The starting design is a nanobody that sits against the strands and neighboring loops of its target, a DUF2262 domain-containing protein from Planctomycetia.

Target: MWPFNRSQSNKPVPKIQINDVQVVWQDVLNGHWELSYGEILYTLYDNPIFDVSLINELPIVSQWIADLRPQIEEEIKKQLEGWAEWTGDYDLVVVDVSNLIEKREVELSYAHENWADLGINLIVAEGKILSSETGD

Starting binder: ELQLVESGGGLVQAGGSLTVSCAASGREDYILQIGWSRQAPGKERELVAVIMKGGRIKYADTVKGRFTISRDNAKNTLYLQMNSLKPEDTAMYYCAAVLVRDTITAYWGQGTQVTVSG

Predicted starting complex, target first:
């Protein structure tokens, strides 16, 4: 049961550590798992039973992101045209791994305080960016 | 800091329609999820509808085909159009959001009551 009154926030659930990964269940709206590894936050939707084998995939995804860094920066610069100045600064704020096991794809979400409420989402697979779009 | 205020609840006859709204203000971050949950007395909260980042929409099975969630970014307003209402839809309807920079923190409105009679 969670509190309902005129001012409220969810209480944090206990954090669980599995090897190098901190795991939390977030039960707001569409419930999901949050996995913290290597200073990256990963999200997993529509999997109420957590498959711990995913833990072993996070280092692999982290390497995909590192290998694609120049291409990611080029795509962010492109997507910012007309909205904000490209300064070289950006934050990877979440990585959605919900399609990793079945499709070997992840969604990277980038934001920065200089972009106001604009976000940039990239779908990536090993060695390539599959698509990009902006959102708010 | 993000604030959410629901409006538009009320009493409606079974088979009728109603739209509830959620006004958002103070947002300074990209939205991970924004949507509606409801809670009837003596029952657990349940998801009704949500818009996730990237624009994907999910509905609870119990409302699919009858309810439509939408968002007007120019007005920073979220809507839930409810058609073919049933007494089982009677509940307090809450707007909620999660932002990408702080996924642990949920922002909730105070709720708006929808009561379906007959």
């Amino acid at each position: 049961m969670w509190p309902f009154n005129r001012s409220q926030s969810n209480k944090p659930v206990p954090k669980i550590q599995i090897n190098d990964v901190q795991v939390v269940w977030q039960d707001v709206l569409n419930g999901h798992w949050e996995l913290s590894y290597g200073e990256i936050l990963y999200t997993l939707y529509d999997n109420p039973i957590f498959d711990v084998s995913l833990i072993n995939e996070l280092p692999i995804v982290s390497q995909w992101i590192a290998d694609l860094r120049p291409q990611i920066e080029e795509e962010i610069k492109k997507q910012l045209e007309g909205w904000a100045e490209w300064t070289g600064d950006y934050d990877l704020v979440v990585v959605d791994v919900s399609n990793l096991i079945e499709k070997r794809e992840v969604e990277l979400s980038y934001a920065h305080e200089n972009w106001a409420d604009l976000g940039i989402n990239l779908i990536v697979a090993e060695g390539k960016i599959l698509s990009s779009e902006t959102g708010d | 800091e993000l604030q959410l205020v629901e409006s538009g609840g009320g009493l409606v006859q079974a088979g009728g329609s109603l739209t509830v709204s959620c006004a958002a203000s103070g947002r300074e971050d990209y939205i991970l999820q924004i949507g509606w949950s409801r809670q009837a007395p003596g029952k657990e909260r349940e998801l009704v509808a949500v818009i996730m980042k990237g624009g994907r929409i999910k509905y609870a099975d119990t409302v699919k085909g009858r309810f439509t969630i939408s968002r007007d970014n120019a007005k920073n307003t979220l809507y839930l159009q409810m058609n073919s209402l049933k007494p089982e839809d009677t509940a307090m309807y809450y707007c909620a959001a999660v932002l990408v920079r702080d996924t642990i923190t949920a922002y909730w409105g105070q709720g708006t009551q929808v009561t379906v009679s007959g």

All structures, and every verdict on whether a change helps, harms or preserves binding, are computed rather than measured. Numbering is sequential, not by an antibody scheme.

The binder's Gln33, Leu47, Val50 and Ala96 surround Leu29 in a target loop. On the strands, the binder's Val100 and Arg101 rest on target Val93, while its Tyr30 hydrogen-bonds to Asn121. Binder Arg27, Lys53, Lys58 and Arg101 form salt bridges with target Asp117, Glu107, Asp46 and Asp91, respectively. Each step modifies the running best, initially this design.

Step 1 makes V100Q in CDR3, and the variant is predicted to bind worse. Glutamine still lies against target Val93, but a polar amide is probably a poorer partner for that hydrophobic side chain. The binder also loses the Arg101 salt bridge and the packing of Tyr30 against target Asn121. Valine stays.

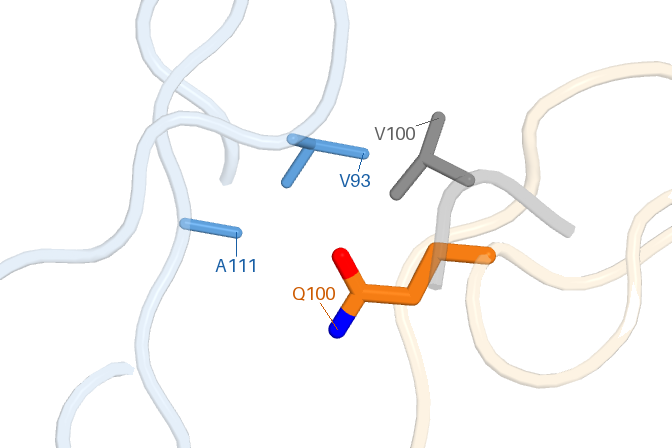
V100Q beside target Val93 and Ala111, with the old side chain gray, the new one orange and target residues blue. In every panel, a dashed line is a polar contact in that particular model; the description keeps to bonds found in a majority of the models.

Step 2, R101Y, is expected to enhance affinity. Arginine's contacts with target Asp91 and Val93 disappear, and tyrosine finds no lasting partner. The binder shifts, so that its Tyr30 packs against target Val93 and Ser109 instead of Gly119 and Asn121, and its Gln33 gains a hydrogen bond to target His32. The benefit may come from this reseating. R101Y is carried forward.

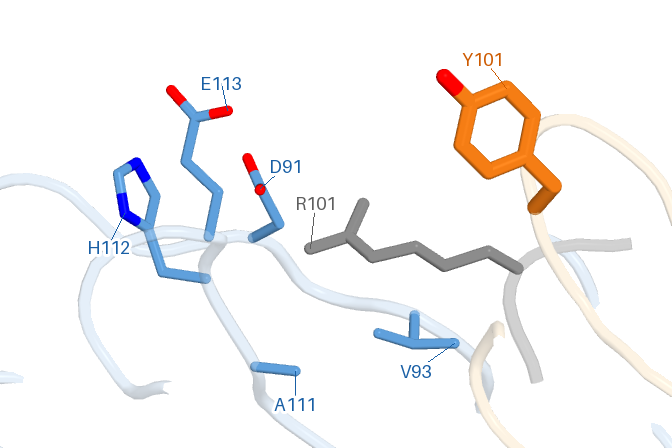
R101Y with target Asp91, Val93 and His112.

Step 3 combines G35I and A106F and ranks far worse. Binder Gly35 had only grazed target Leu29, and Ala106 had rested on target Val28. The variant cannot be placed reliably, so its contacts are unknown. Crowding at this loop is plausible, though neither change can be blamed alone. Both are dropped.

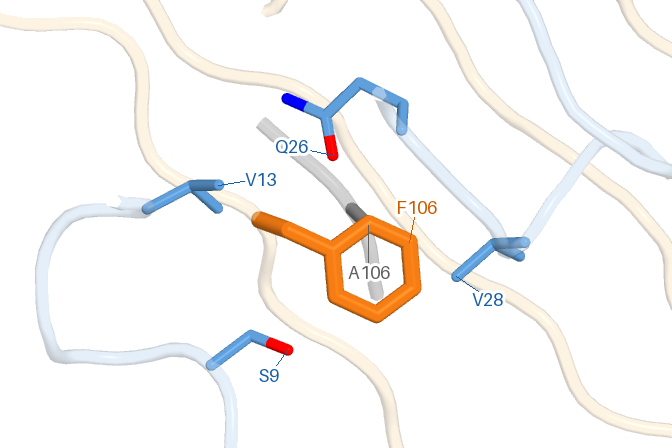
A106F with target Gln26 and Val28.

In step 4, V50L with A96W is expected to give a much weaker binder. Both original residues touch target Leu29, and again no dependable pose emerges. The larger side chains, tryptophan especially, may take up the space that Leu29 needs. The running best stands.

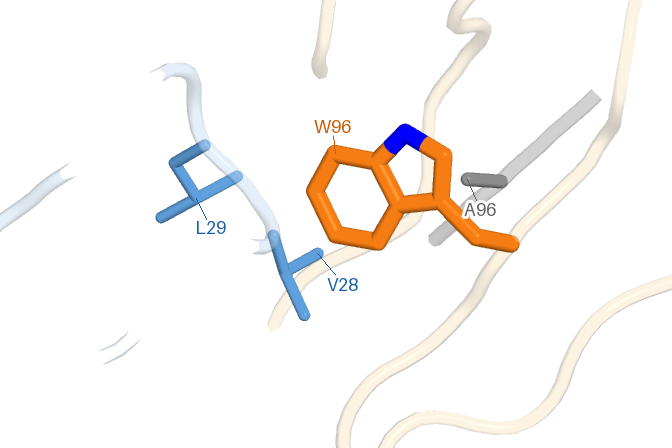
A96W with target Val28 and Leu29.

Step 5 pairs K53R and K58N in CDR2 and ranks about the same. Binder residue 53 trades its salt bridge to target Glu107 for packing and a hydrogen bond with Ser109. Asparagine keeps the hydrogen bond to target Asn30 but loses the charge pairing with Asp46. As the pose shifts, new contacts, including binder Glu1 with target Arg6, may offset the losses. Neither change is kept.

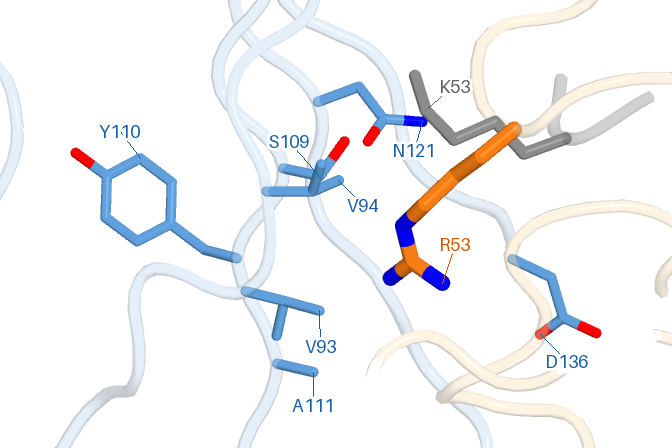
K53R with target Val93, Ser109 and Asn121.

Step 6, Y30W with G35D in CDR1, is computed to be highly unfavorable. Binder Tyr30 had hydrogen-bonded to target Ser109 and Asn121, and there is no trustworthy model of its replacement. Tryptophan may fit poorly, or aspartate may bury a charge beside target Leu29. Both changes are discarded.

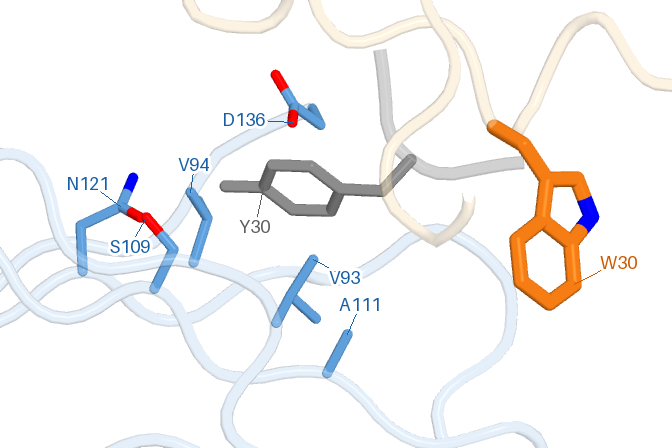
Y30W, laid onto the earlier design's pose, with target Val93, Ser109 and Asn121.

Step 7 introduces Y30F and M52L, and the variant is predicted to bind worse. Without a hydroxyl, phenylalanine cannot make tyrosine's hydrogen bonds, and in a shifted pose it lies against target Gly119, Asn121 and Gly135. Leucine keeps methionine's contacts with target Asn30 and Tyr45, but binder Lys58 no longer hydrogen-bonds to Asn30. The lost polar contacts may explain the decline, and the pair is set aside.

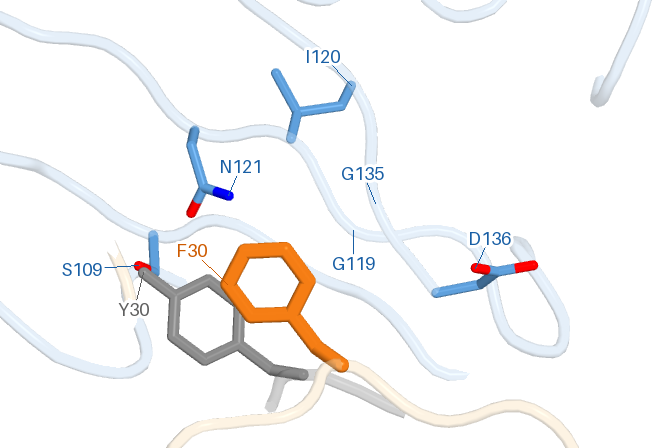
Y30F, with the old binder laid onto the new pose, near target Gly119, Asn121 and Gly135.

Step 8, Q33L, leaves predicted binding about level. Leucine packs against target Leu29 and His32 but gives up glutamine's hydrogen bonds to His32 and the Asn30 backbone. The binder moves, bringing its Leu32 onto target Leu41 and Thr43, so added packing may compensate. Glutamine remains.

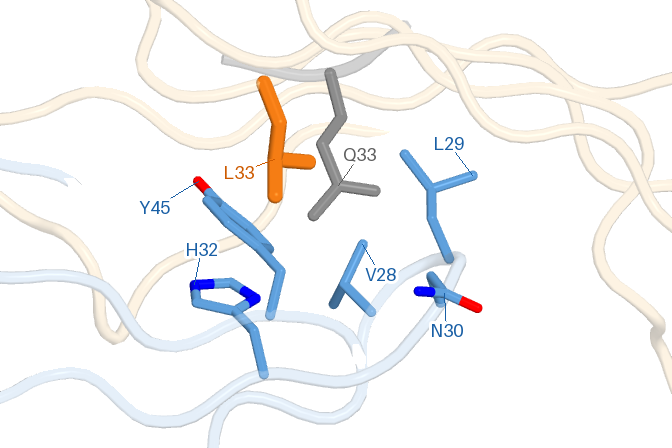
Q33L with target Leu29, Asn30 and His32.

Step 9 makes K53F and R56K, and the result is expected to be a stronger binder. Lys53 had paired with target Glu107; phenylalanine instead spreads over target Val93, Ser109, Ala111 and Gly119. These small or nonpolar strand residues plausibly offer a good bed for a flat ring. Meanwhile, binder residue 56 switches from target Asp46 to Glu107, taking over the vacated salt bridge. The changes appear complementary, although their contributions are not separated, and both enter the running best.

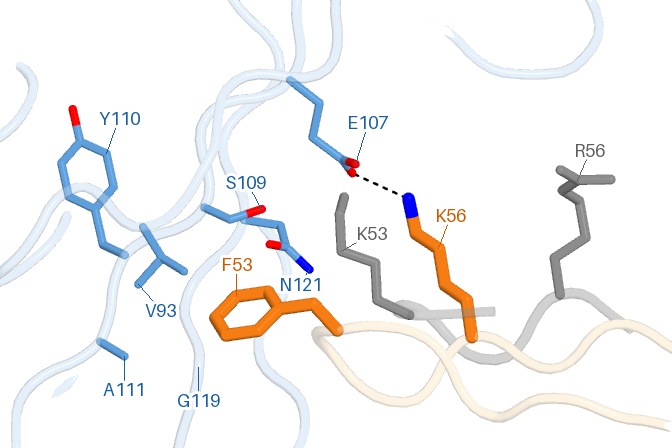
K53F and R56K with target Val93, Glu107, Ser109, Ala111 and Gly119.

Step 10, Y30F with Y107F, is computed to be roughly neutral. By now binder Tyr30 lies against target Asp91, Val93, Ala111 and His112. Phenylalanine preserves that packing and loses the hydrogen bond to Asp91, suggesting that the ring matters more than the hydroxyl in this setting. Binder residue 107 loosens its contact with target Ser9. Both tyrosines are retained.

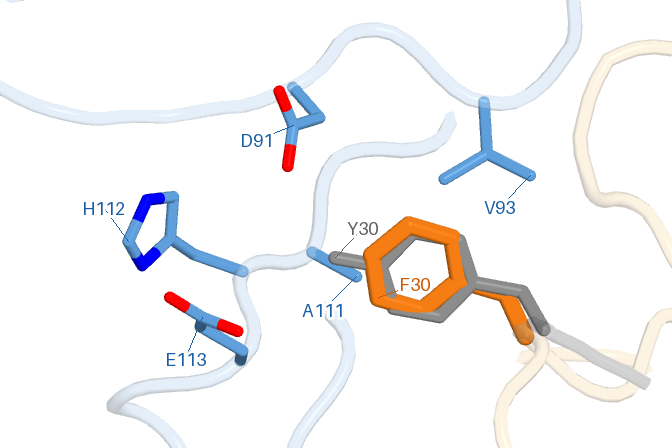
Y30F with target Asp91, Val93, Ala111 and His112.

In step 11, R27T with Y101K ranks better. Threonine gives up the salt bridge to target Asp117, and neither tyrosine nor lysine at binder position 101 holds a steady contact. The contacts therefore do not explain the gain. Both changes are carried forward.

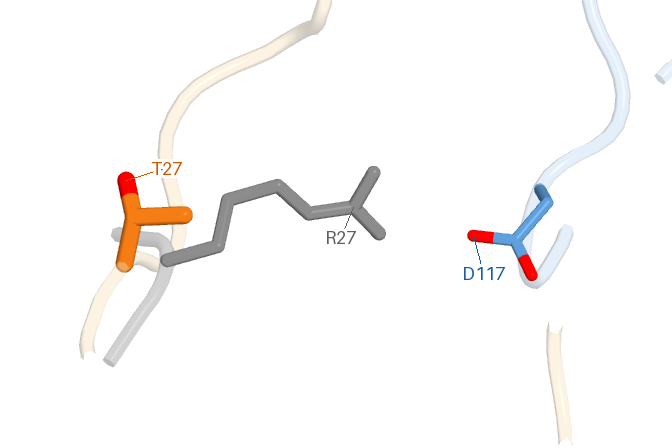
R27T with target Asp117.

Step 12 combines Q33F and A96G and is expected to reduce affinity greatly. Phenylalanine meets target His32 and Tyr45 but lacks glutamine's hydrogen bonds and its packing against Leu29 and Asn30. Glycine, without alanine's methyl group, scarcely reaches Leu29. Together they probably loosen the hold on this target loop, even though binder Trp108 now touches Leu29. Neither is adopted.

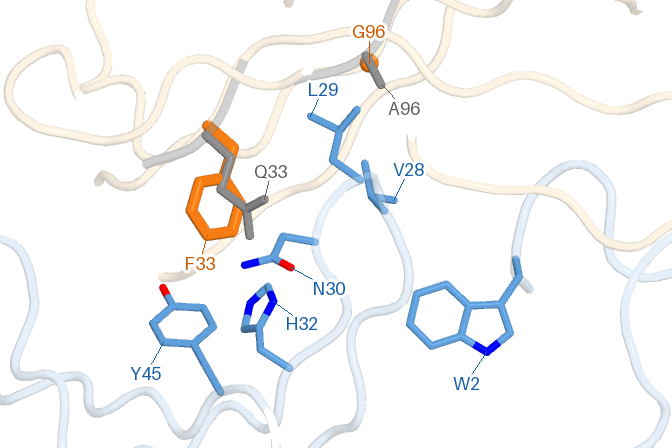
Q33F and A96G with target Leu29, Asn30, His32 and Tyr45.

Step 13, A106S, is predicted to bind about as well as the running best. Serine rests on target Val28 as alanine does, which suggests that another small side chain is tolerated here. Alanine stays.

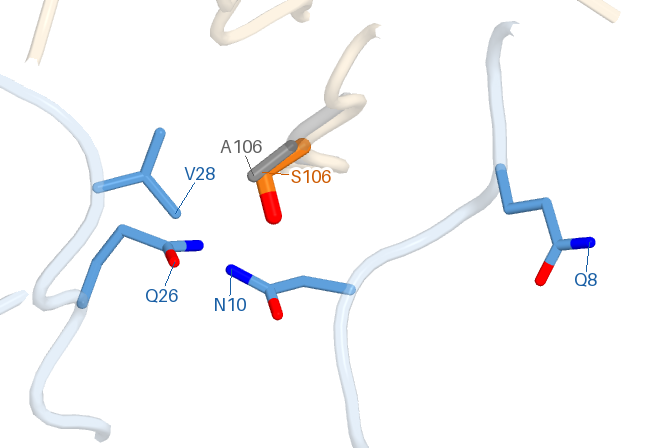
A106S with target Gln26 and Val28.

Step 14 makes T27R and D102S, with little effect on expected affinity. Arginine restores the salt bridge to target Asp117, while binder Asn73 loses its hydrogen bond to the same residue, so one interaction may simply replace another. Binder residue 102 only brushes target Leu41 in either form. The running best is unchanged.

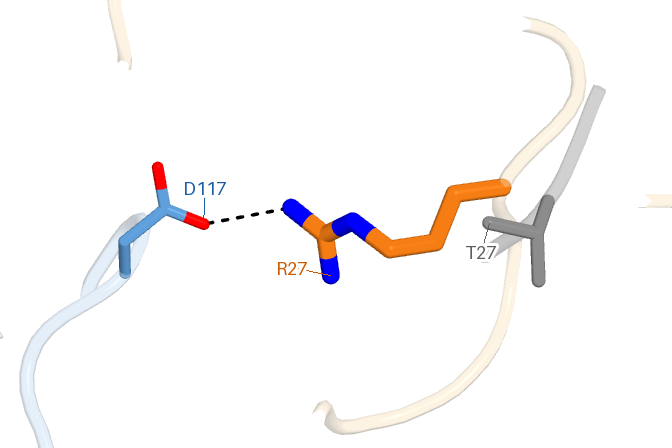
T27R with target Asp117.

Step 15, T103F, is computed to be unfavorable. Threonine hardly reaches target Leu41, whereas phenylalanine lies across target Val24, Glu34, Ser36 and Leu41 and adds a backbone hydrogen bond to Gln26. However, binder Val98 loses contact with target Val28. That loss, or the cost of covering charged Glu34 with a nonpolar ring, may outweigh the added packing. Threonine is kept.

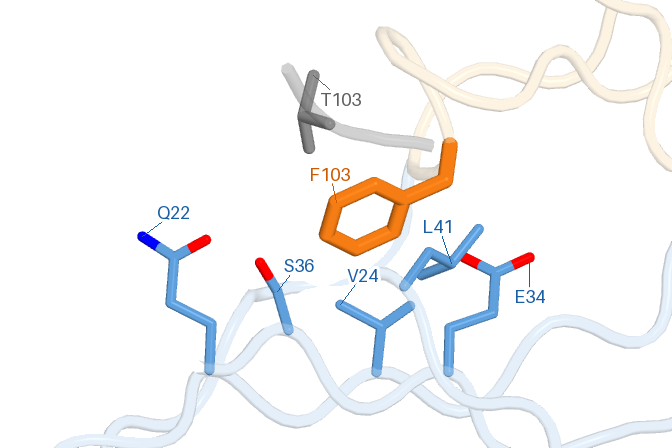
T103F, with the old binder laid onto the new pose, near target Val24, Glu34, Ser36 and Leu41.

The best design overall is the one from step 11. It carries R27T, K53F, R56K and R101K relative to the start, is predicted to bind far better, and has a confidently modelled interface.

Final binder: ELQLVESGGGLVQAGGSLTVSCAASGTEDYILQIGWSRQAPGKERELVAVIMFGGKIKYADTVKGRFTISRDNAKNTLYLQMNSLKPEDTAMYYCAAVLVKDTITAYWGQGTQVTVSG

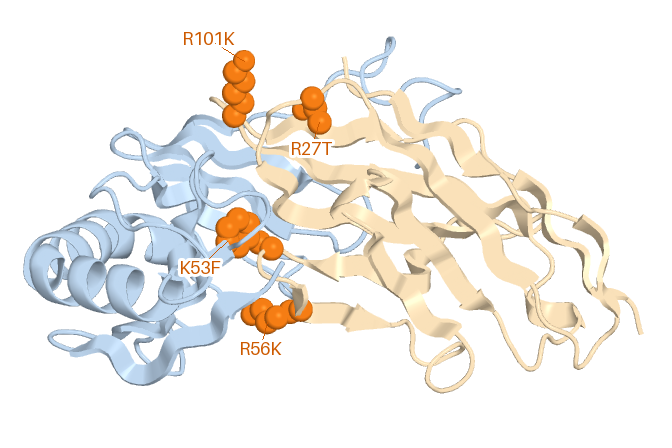
The final complex, with the target pale blue, the binder pale orange and side chains that differ from the start as orange spheres.

The predictions favor a binder that holds two parts of this target. The first is the loop from Val28 to Asn30. Binder Leu47, Val50 and Ala96 enclose target Leu29, while binder Val98, Ala106 and Trp108 meet target Val28. Glutamine at binder position 33 adds hydrogen bonds, although leucine does about as well, and position 106 accepts alanine or serine.

The second part is the strand surface around target Val93 and Ala111. Here the predictions favor aromatic rings at binder positions 30 and 53, and valine over glutamine at 100. Binder Lys56 and Lys58 supply positive partners for target Glu107 and Asp46, whereas salt bridges from binder positions 27 and 101 appear dispensable.

The predictions most strongly disfavor the pairs of changes that disturb the fit around the target loop: added bulk at binder positions 35 and 106 or at 50 and 96, aspartate at 35 with tryptophan at 30, and phenylalanine at 33 with glycine at 96. They also disfavor phenylalanine at 103, where touching more of the target does not bring better computed binding.